# A nanobody against a Xanthomonadales HPt domain-containing protein

The target is an HPt domain-containing protein from Xanthomonadales.

Target sequence: MMGAETDPRELEFQAQIEALRRHFIQELPARRAALVAAWAECADGGDEAPWLRLRDVAHKLSGSAPNYGLDVVGEVARGLDRLLSGRTPCRERAAADGTVTRLTAALDEAIVTT

Starting nanobody, numbered sequentially along its chain: QVQLVESGGGLVQAGGSLRLSCTASGRTDILGVFAWFRQAPGKERDRVSAILLNGPGTWYHDSVKGRFTISRDNAKNTVYLQMNSLKPEDTAVYYCAAISIGGYSSGGEYAYWGQGTQVTVSS

This is the structural model for those sequences.
Amino acid sequence: MMGAETDPRELEFQAQIEALRRHFIQELPARRAALVAAWAECADGGDEAPWLRLRDVAHKLSGSAPNYGLDVVGEVARGLDRLLSGRTPCRERAAADGTVTRLTAALDEAIVTT
Amino acid sequence: QVQLVESGGGLVQAGGSLRLSCTASGRTDILGVFAWFRQAPGKERDRVSAILLNGPGTWYHDSVKGRFTISRDNAKNTVYLQMNSLKPEDTAVYYCAAISIGGYSSGGEYAYWGQGTQVTVSS
């Protein structure tokens, strides 16, 4: 941030921002676990609930990850959210599998590198 | 993508109060920090106050501390600046600005700005 490095109040504000960012990163393993668990329960012609949980994980990541600079996570999550939403939402494992795999990989990268 | 609209400016006597509002629309999910800036005639634009949208953090310039209060209503995508004990020196155009957490952490400039609202404090 411009011109504020010696201001103690700006340093405190920056520390609070970094704490928010660290907390978000620390929650990513739980988000990954929720994604994997929901995906394991999704089935062609099966219950709607696990598909809705999968979408919910994707939706929340798509809304939050870009704010924290996790653009790849955000983009892939948005793709999955859109695939699982709308008037004719995807409910076939084969059609969603590639995007779920890409999101899991993006989460793994974010967890390791941040 | 993101639009910010300020309101609540006007003319007030010294010692009076005003409340500014800034409402965000569009891709508000990418916003993490809101700030109020002001620019008086012939002066540079200065940050007056800032607030985190997803945490408790606030910041105040020394010239307004104790007199101005920043607050937020996330359900309305709105940030407020309550300005009490106004002085003629507070006369300026007030701007709302916003940035993502990632942008702020990387030292970026505020990405989104409103058109400004005039505050005039008469003696």

All structures and binding changes here are computer predictions, not laboratory measurements.

## The CDR loops and the target helix around Phe13

The first design carries A50N in CDR2 and Y104D in CDR3. Binder Ala50 rests on target Phe13, while Tyr104 contacts target Met1, Phe13 and Ile17 and hydrogen-bonds to Glu10. Is its predicted binding weaker than that of the parent, the best design so far and here the starting nanobody?

Yes, far weaker binding is predicted, so the parent stays. The design cannot be placed reliably on the target, leaving its contacts unknown. Polar and charged groups probably suit this hydrophobic patch poorly, though neither mutation is tested alone.

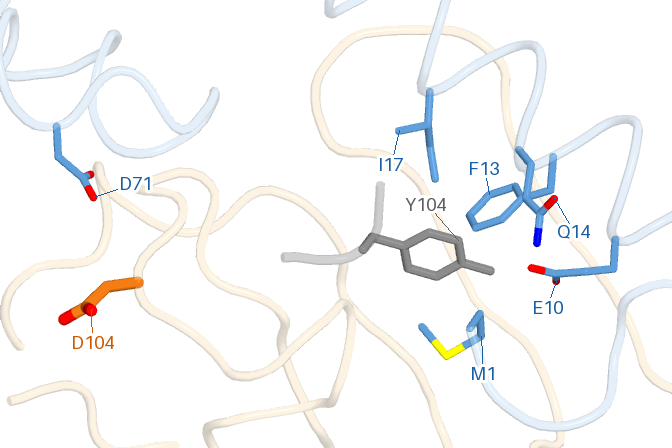
Y104D overlaid on the parent's pose near target Met1, Glu10, Phe13 and Ile17, with the old side chain gray, the new one orange and target residues blue. Only one of the repeated predictions is pictured each time, with dashes for its possible hydrogen bonds; a bond that most other predictions lack is treated as absent in the text.

Binder Asp29 in CDR1 only grazes target Ser62, Gly63 and Asn67, and Leu53 in CDR2 makes no consistent contact. Do D29G and L53W make predicted binding tighter or looser than the parent's?

It is predicted to be tighter, and both mutations carry forward. Gly29 just brushes target Gly63 and Asn67, and Trp53 finds no stable partner, so contacts do not explain the gain. Glycine may let CDR1 adopt a more comfortable backbone shape.

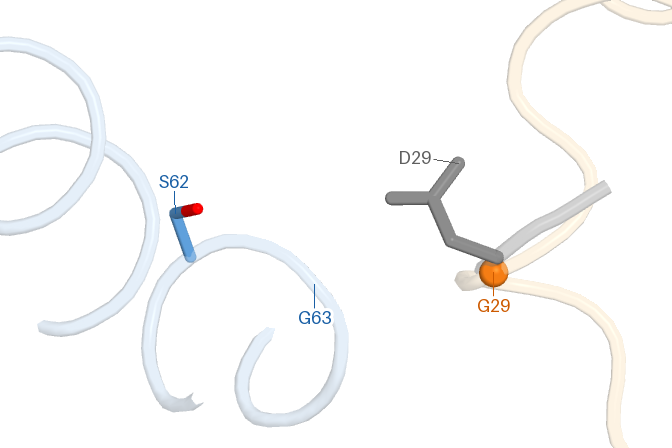
D29G beside target Ser62 and Gly63.

Next come W59Y and Y104F. Binder Trp59 in CDR2 hydrogen-bonds to target Asp7 and lies against Arg9, Glu10 and Phe13, while binder Tyr104 bonds to Glu10 and touches Met1, Phe13 and Ile17. Would this design be preferred over the parent?

No, the parent is predicted to bind better and is kept. Tyr59 preserves the packing but loses the Asp7 bond. Phe104 contacts target Phe13, Gln14 and Ile17 but has no hydroxyl for Glu10, and binder Gly57 loses its backbone bond to target Gln16. Aromatic rings without these hydrogen bonds seem insufficient.

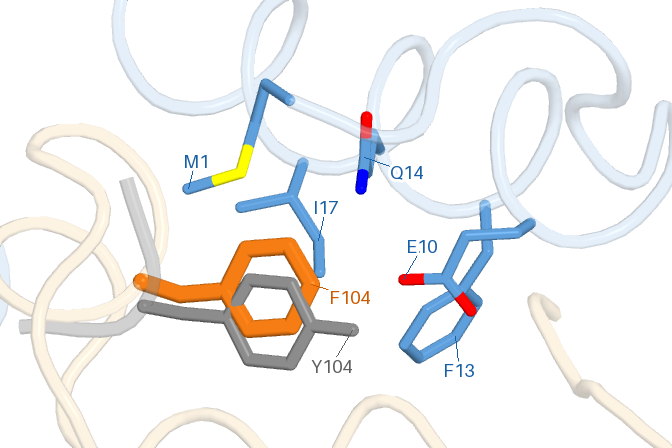
Y104F among target Met1, Glu10, Phe13, Gln14 and Ile17.

W59Q replaces the same tryptophan, and S105W replaces a CDR3 serine that hydrogen-bonds to target Glu18. Does this design retain, exceed or fall short of the parent's computed binding?

Its predicted binding falls short, and both mutations are dropped. Gln59 touches only target Phe13, Trp105 lies against Glu18 and Arg21 without the hydrogen bond, and binder Val33 leaves target Ile17. The new packing probably cannot replace the broad surface of Trp59.

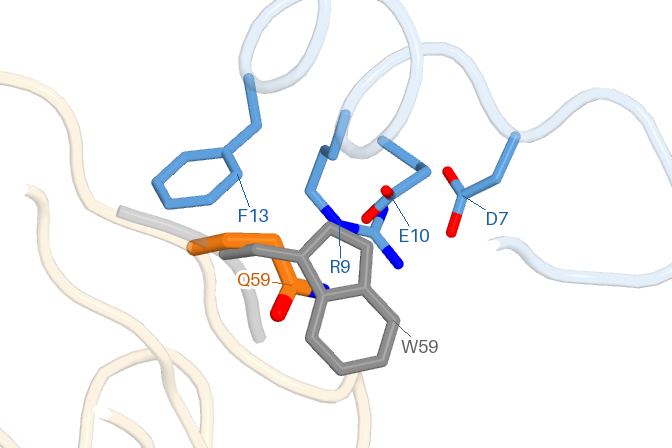
W59Q facing target Asp7, Arg9, Glu10 and Phe13.

In CDR2, binder Ile51 skims target Phe13, and Leu52 sits against target Phe13, Gln16 and Ile17. Would you agree that a design with I51V and L52I is expected to bind better than the parent?

The prediction agrees, and this design becomes the parent. Val51 remains marginal and Ile52 meets the same residues, so no new contact explains the gain. Isoleucine branches nearer the backbone than leucine and may fit the helix surface more snugly, though Val51 could contribute.

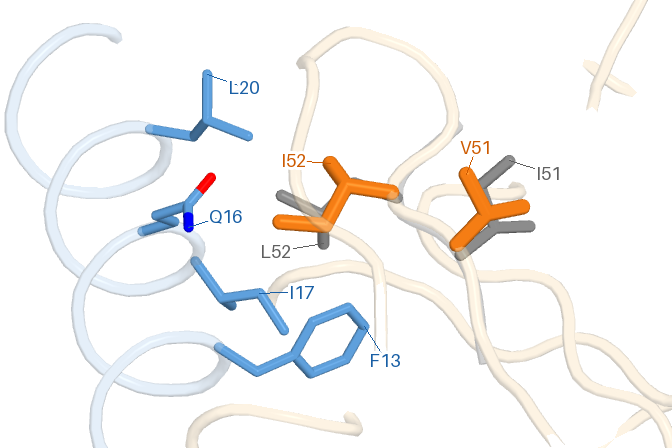
L52I and I51V near target Phe13, Gln16, Ile17 and Leu20.

## CDR1 and CDR3 around target Asn67

Binder Ile30 leans on target Pro66, and binder Gly102 shares a backbone-to-backbone hydrogen bond with target Asn67. Does a design with I30F and G102L lose or gain modelled affinity relative to the parent?

It loses a great deal of predicted affinity and is set aside. Phe30 still meets Pro66, and Leu102 keeps the bond while reaching target Tyr68 and Gly69, but binder Ile101 loses target Arg21. CDR3 may have shifted, although the contacts hardly explain so large a loss.

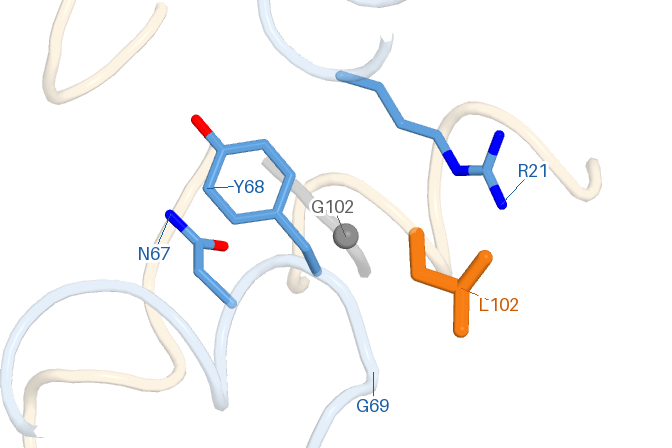
G102L with target Arg21, Asn67, Tyr68 and Gly69.

I30S and G102A revisit those positions, joined by L31V at a binder leucine that only grazes target Asn67. Would this design be expected to bind less well than the parent?

No, better binding is predicted, and all three mutations are adopted. Ala102 keeps the backbone bond and adds contact with target Tyr68. Ser30 and Val31 touch the target only lightly, and binder Val33 loses target Ile17. A methyl group against the tyrosine ring plausibly helps, but its effect cannot be separated from the CDR1 changes.

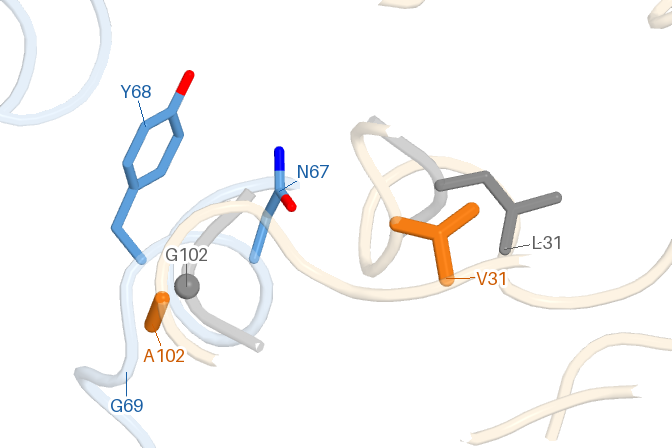
G102A and L31V near target Asn67, Tyr68 and Gly69.

## CDR2 on the helix and CDR1 at the rim

Binder Ile52 contacts target Phe13, Gln16 and Ile17, while binder Trp59 bonds to Asp7 and covers Arg9, Glu10 and Phe13. Would a design with I52F and W59Y be preferred for engaging the target?

No, the parent is expected to bind far better and stays. Phe52 additionally reaches target Leu20, but Tyr59 keeps only Arg9 and Phe13. Binder Ala50 and Ile101 lose target Phe13 and Arg21 respectively, while Tyr104 gains target Gln14. The ring at 52 may disturb the fit, compounding the lost Asp7 bond.

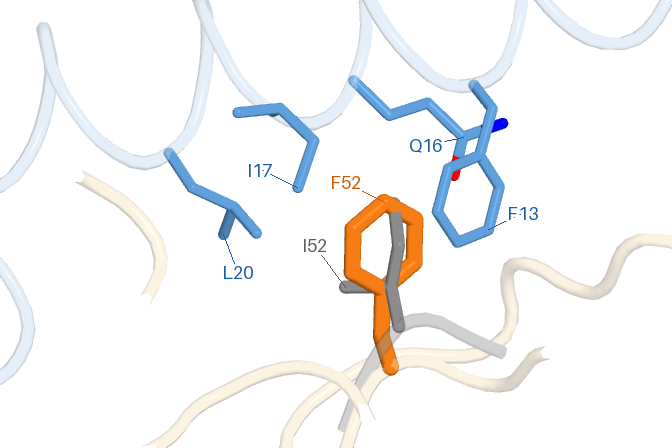
I52F against target Phe13, Gln16, Ile17 and Leu20.

Binder Gly29 skims target Gly63, Ser64 and Asn67, and Ser100 in CDR3 rests on that asparagine. With G29S and S100H, is the parent's predicted binding retained, exceeded or reduced?

Computed binding is reduced, so neither mutation is kept. Ser29 contacts target Gly63 and hydrogen-bonds to its backbone, His100 stays on Asn67, and binder Val33 regains target Ile17. These contacts do not explain the loss, which might reflect lost glycine flexibility or the bulkier histidine.

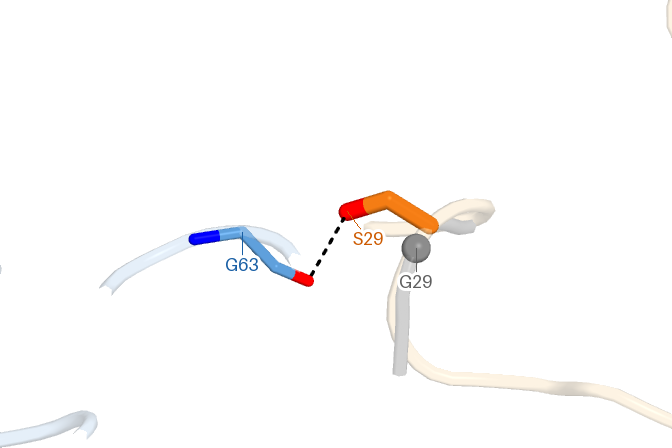
G29S beside target Gly63.

In CDR2, Val51 and Pro56 make only glancing contact with target Phe13 and Gln16, respectively. Is it fair to claim that V51I with P56D improves on the parent's modelled binding?

No, predicted binding is about equal, and the parent is unchanged. Ile51 and Asp56 remain just as peripheral, which probably explains the tolerance. Since this restores Ile51, it hints that L52I mattered more in the earlier pair.

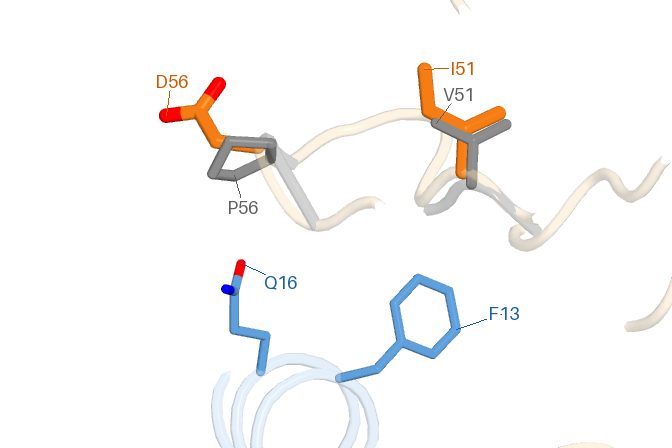
P56D and V51I near target Phe13 and Gln16.

The next design combines V31S, I52V and G57D. Binder Val31 brushes target Asn67, Ile52 sits on target Phe13, Gln16 and Ile17, and the Gly57 backbone bonds to Gln16. Is computed affinity lost or gained?

Much of the predicted affinity is lost, and the parent stands. Val52 trades Gln16 for target Leu20, and Asp57 presses on Phe13 and Gln16 without the backbone bond. Ser31 stays marginal, and binder Val33 regains target Ile17. Valine may underfill its site, while aspartate puts a charge against a nonpolar ring.

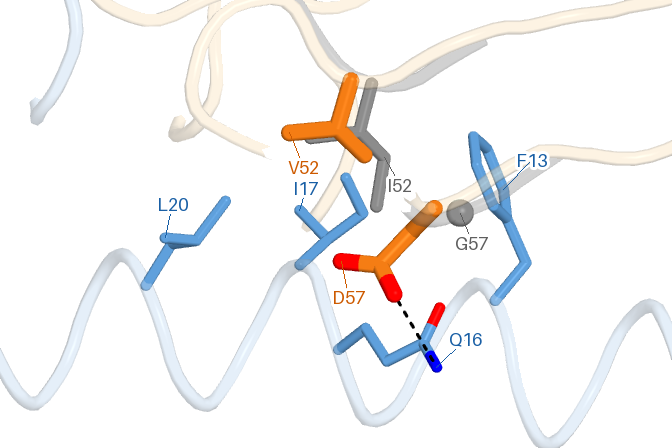
I52V and G57D with target Phe13, Gln16, Ile17 and Leu20.

V31Y and I52F put aromatic rings in place of the binder valine near target Asn67 and the isoleucine on the Phe13 patch. Is this design predicted to bind less well than the parent?

Yes, much weaker binding is expected, and the design is discarded. Tyr31 scarcely reaches Asn67, and Phe52 keeps isoleucine's partners, but binder Gly57 loses its bond to target Gln16. Both Phe52 designs fare badly with different companions, suggesting that the ring is too bulky here.

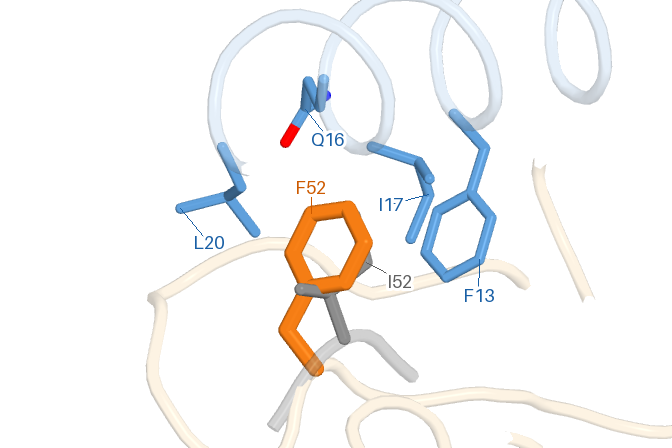
I52F beside target Phe13, Gln16, Ile17 and Leu20.

Binder Gly29 lightly touches target Gly63, Ser64 and Asn67, and binder Val31 just reaches Asn67. Do G29A and V31G make predicted binding tighter or looser than the parent's?

Modelled binding is looser, so both are left behind. Ala29 has no lasting contact, Gly31 remains marginal, and binder Val33 regains target Ile17. The contacts explain little, but moving the glycine may change the shape CDR1 prefers.

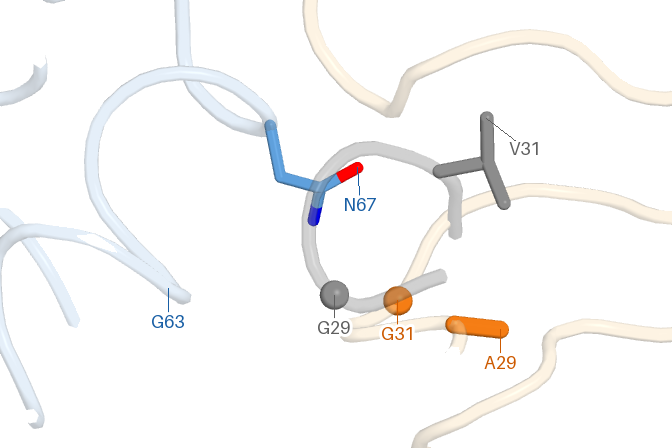
G29A and V31G near target Gly63 and Asn67.

## The CDR1 edge and the hydrophobic centre

Binder Arg27 lies near the similarly charged target Arg78, Gly29 skims the region around target Gly63, and Tyr104 bonds to target Glu10 while covering Phe13 and Ile17. Would R27K, G29A and Y104Q together be preferred over the parent?

No, the parent is predicted to bind better and remains. Lys27 keeps the like-charge pairing, and Ala29 contacts Gly63. Gln104 still meets Phe13 and Ile17 but bonds to target Gln14 instead of Glu10, and binder Trp59 loses its bond to target Asp7. Losing the tyrosine, the glycine or both may be responsible.

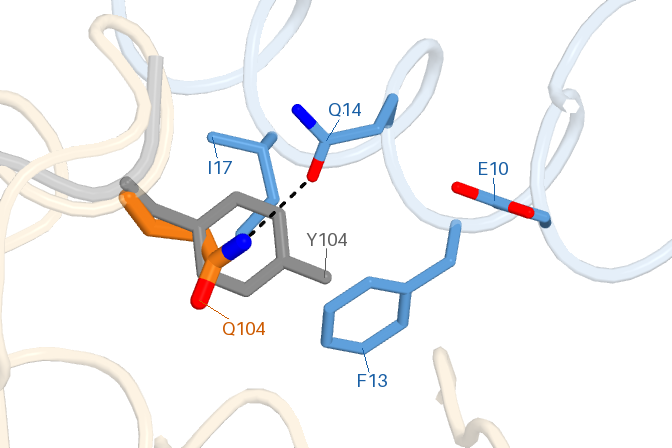
Y104Q among target Glu10, Phe13, Gln14 and Ile17.

Binder Ser30 grazes target Gly63, Pro66 and Asn67, as binder Pro56 does target Gln16. Does S30Y with P56D retain, exceed or fall short of the parent's computed binding?

It roughly retains the predicted binding, without replacing the parent. Tyr30 settles against Pro66, and Asp56 stays peripheral. Position 30 apparently has room for a ring, with no evident benefit from filling it.

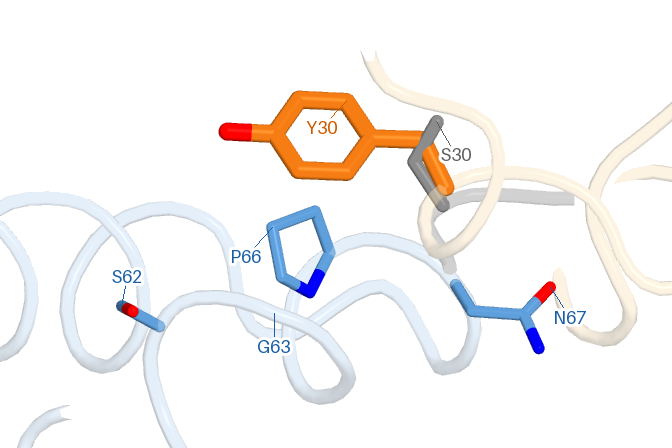
S30Y near target Ser62, Gly63, Pro66 and Asn67.

Binder Ile101 in CDR3 contacts target Ile17, Arg21, Asn67 and Tyr68, and its backbone hydrogen-bonds to Asn67. Binder Val31 and Val51 only brush target Asn67 and Phe13. Would you agree that V31I, V51K and I101S improve on the parent?

The prediction disagrees: computed binding is worse, and the mutations are dropped. Ser101 keeps the backbone bonds and Tyr68 contact and adds a bond to Asn67, but leaves Ile17 and Arg21. Ile31 and Lys51 remain marginal. Lost hydrophobic packing is a likely cause, though lysine could also unsettle CDR2.

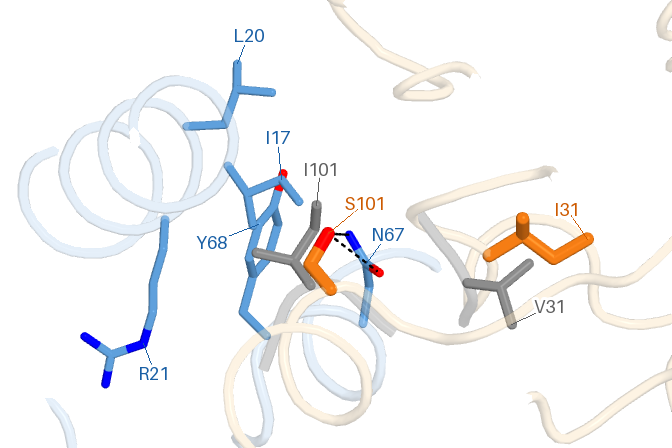
I101S and V31I with target Ile17, Arg21, Asn67 and Tyr68.

I101F replaces that same isoleucine, and A102H replaces the binder alanine that bonds to target Asn67 and touches Tyr68. Does this design lose or gain modelled affinity?

Neither is predicted, so the parent is kept. The backbone bonds persist, Phe101 exchanges target Arg21 for Leu20, and His102 adds target Gly69. Binder Arg27 and Ser30 gain bonds to the backbones of target Ser62 and Gly63, and Val33 regains target Ile17. This site seems to accept some larger residues, so size alone is unlikely to explain the Leu102 design's result.

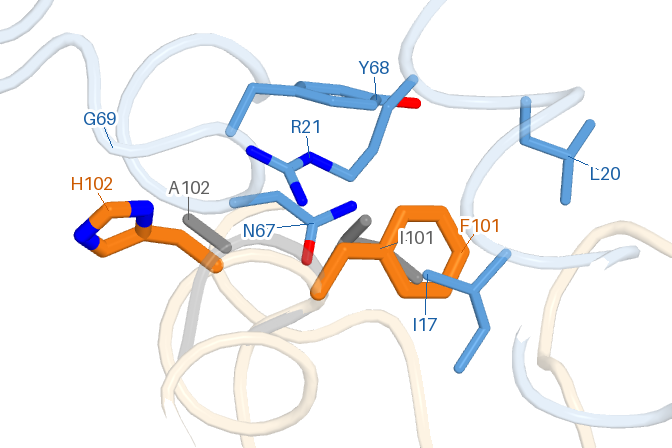
I101F and A102H among target Ile17, Leu20, Arg21, Asn67, Tyr68 and Gly69.

R27W removes the binder's positive charge near target Arg78, and I52K replaces the isoleucine on target Phe13, Gln16 and Ile17. Would this design be expected to bind less well than the parent?

Yes, far weaker binding is predicted, and the parent stays. Trp27 makes no consistent contact, Lys52 lies on target Phe13, Ile17 and Leu20, and binder Gly57 loses its Gln16 bond. Binder Val33 and Tyr104 gain target Ile17 and Gln14. Placing a charge on the hydrophobic patch probably outweighs any relief from repulsion.

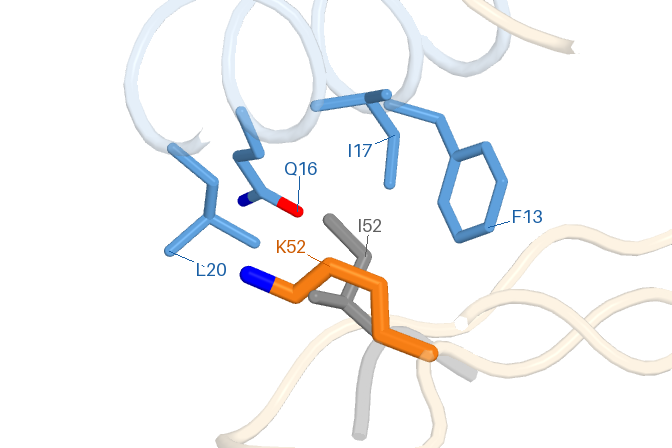
I52K against target Phe13, Gln16, Ile17 and Leu20.

## The whole interface

The best design carries D29G, I30S, L31V, I51V, L52I, L53W and G102A. It is predicted to bind far better than the starting nanobody, with a confidently modelled interface.

Its sequence: QVQLVESGGGLVQAGGSLRLSCTASGRTGSVGVFAWFRQAPGKERDRVSAVIWNGPGTWYHDSVKGRFTISRDNAKNTVYLQMNSLKPEDTAVYYCAAISIAGYSSGGEYAYWGQGTQVTVSS

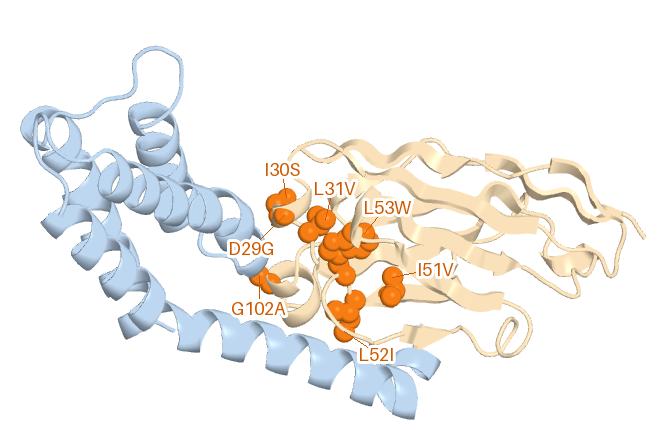
The whole complex, with the target pale blue, the binder pale orange and side chains that differ from the start as orange spheres.

The predictions favor well-fitted hydrophobic cover for target Phe13 and Ile17, bordered by hydrogen bonds. Because mutations come in groups, individual preferences are inferences. On the binder, they point to isoleucine at 52, alanine at 50 and glycine at 57, whose backbone bonds to target Gln16. Trp59 and Tyr104 combine aromatic packing with bonds to target Asp7 and Glu10. Framework Arg47 and Asp62, never varied, form salt bridges with target Glu10 and Arg9.

Around target Asn67 and Tyr68, the predictions favor CDR3 backbone hydrogen bonds, a substantial hydrophobic residue at 101 and alanine at 102, although Phe101 with His102 does about as well. They also favor glycine at binder position 29, while 30 and 56 tolerate some change.

They disfavor phenylalanine, valine or lysine at binder position 52, charges against the hydrophobic patch, serine at 101, and replacements for Trp59 or Tyr104 that give up their hydrogen bonds. Preserving this central fit does more for predicted binding than adding contacts at the rim.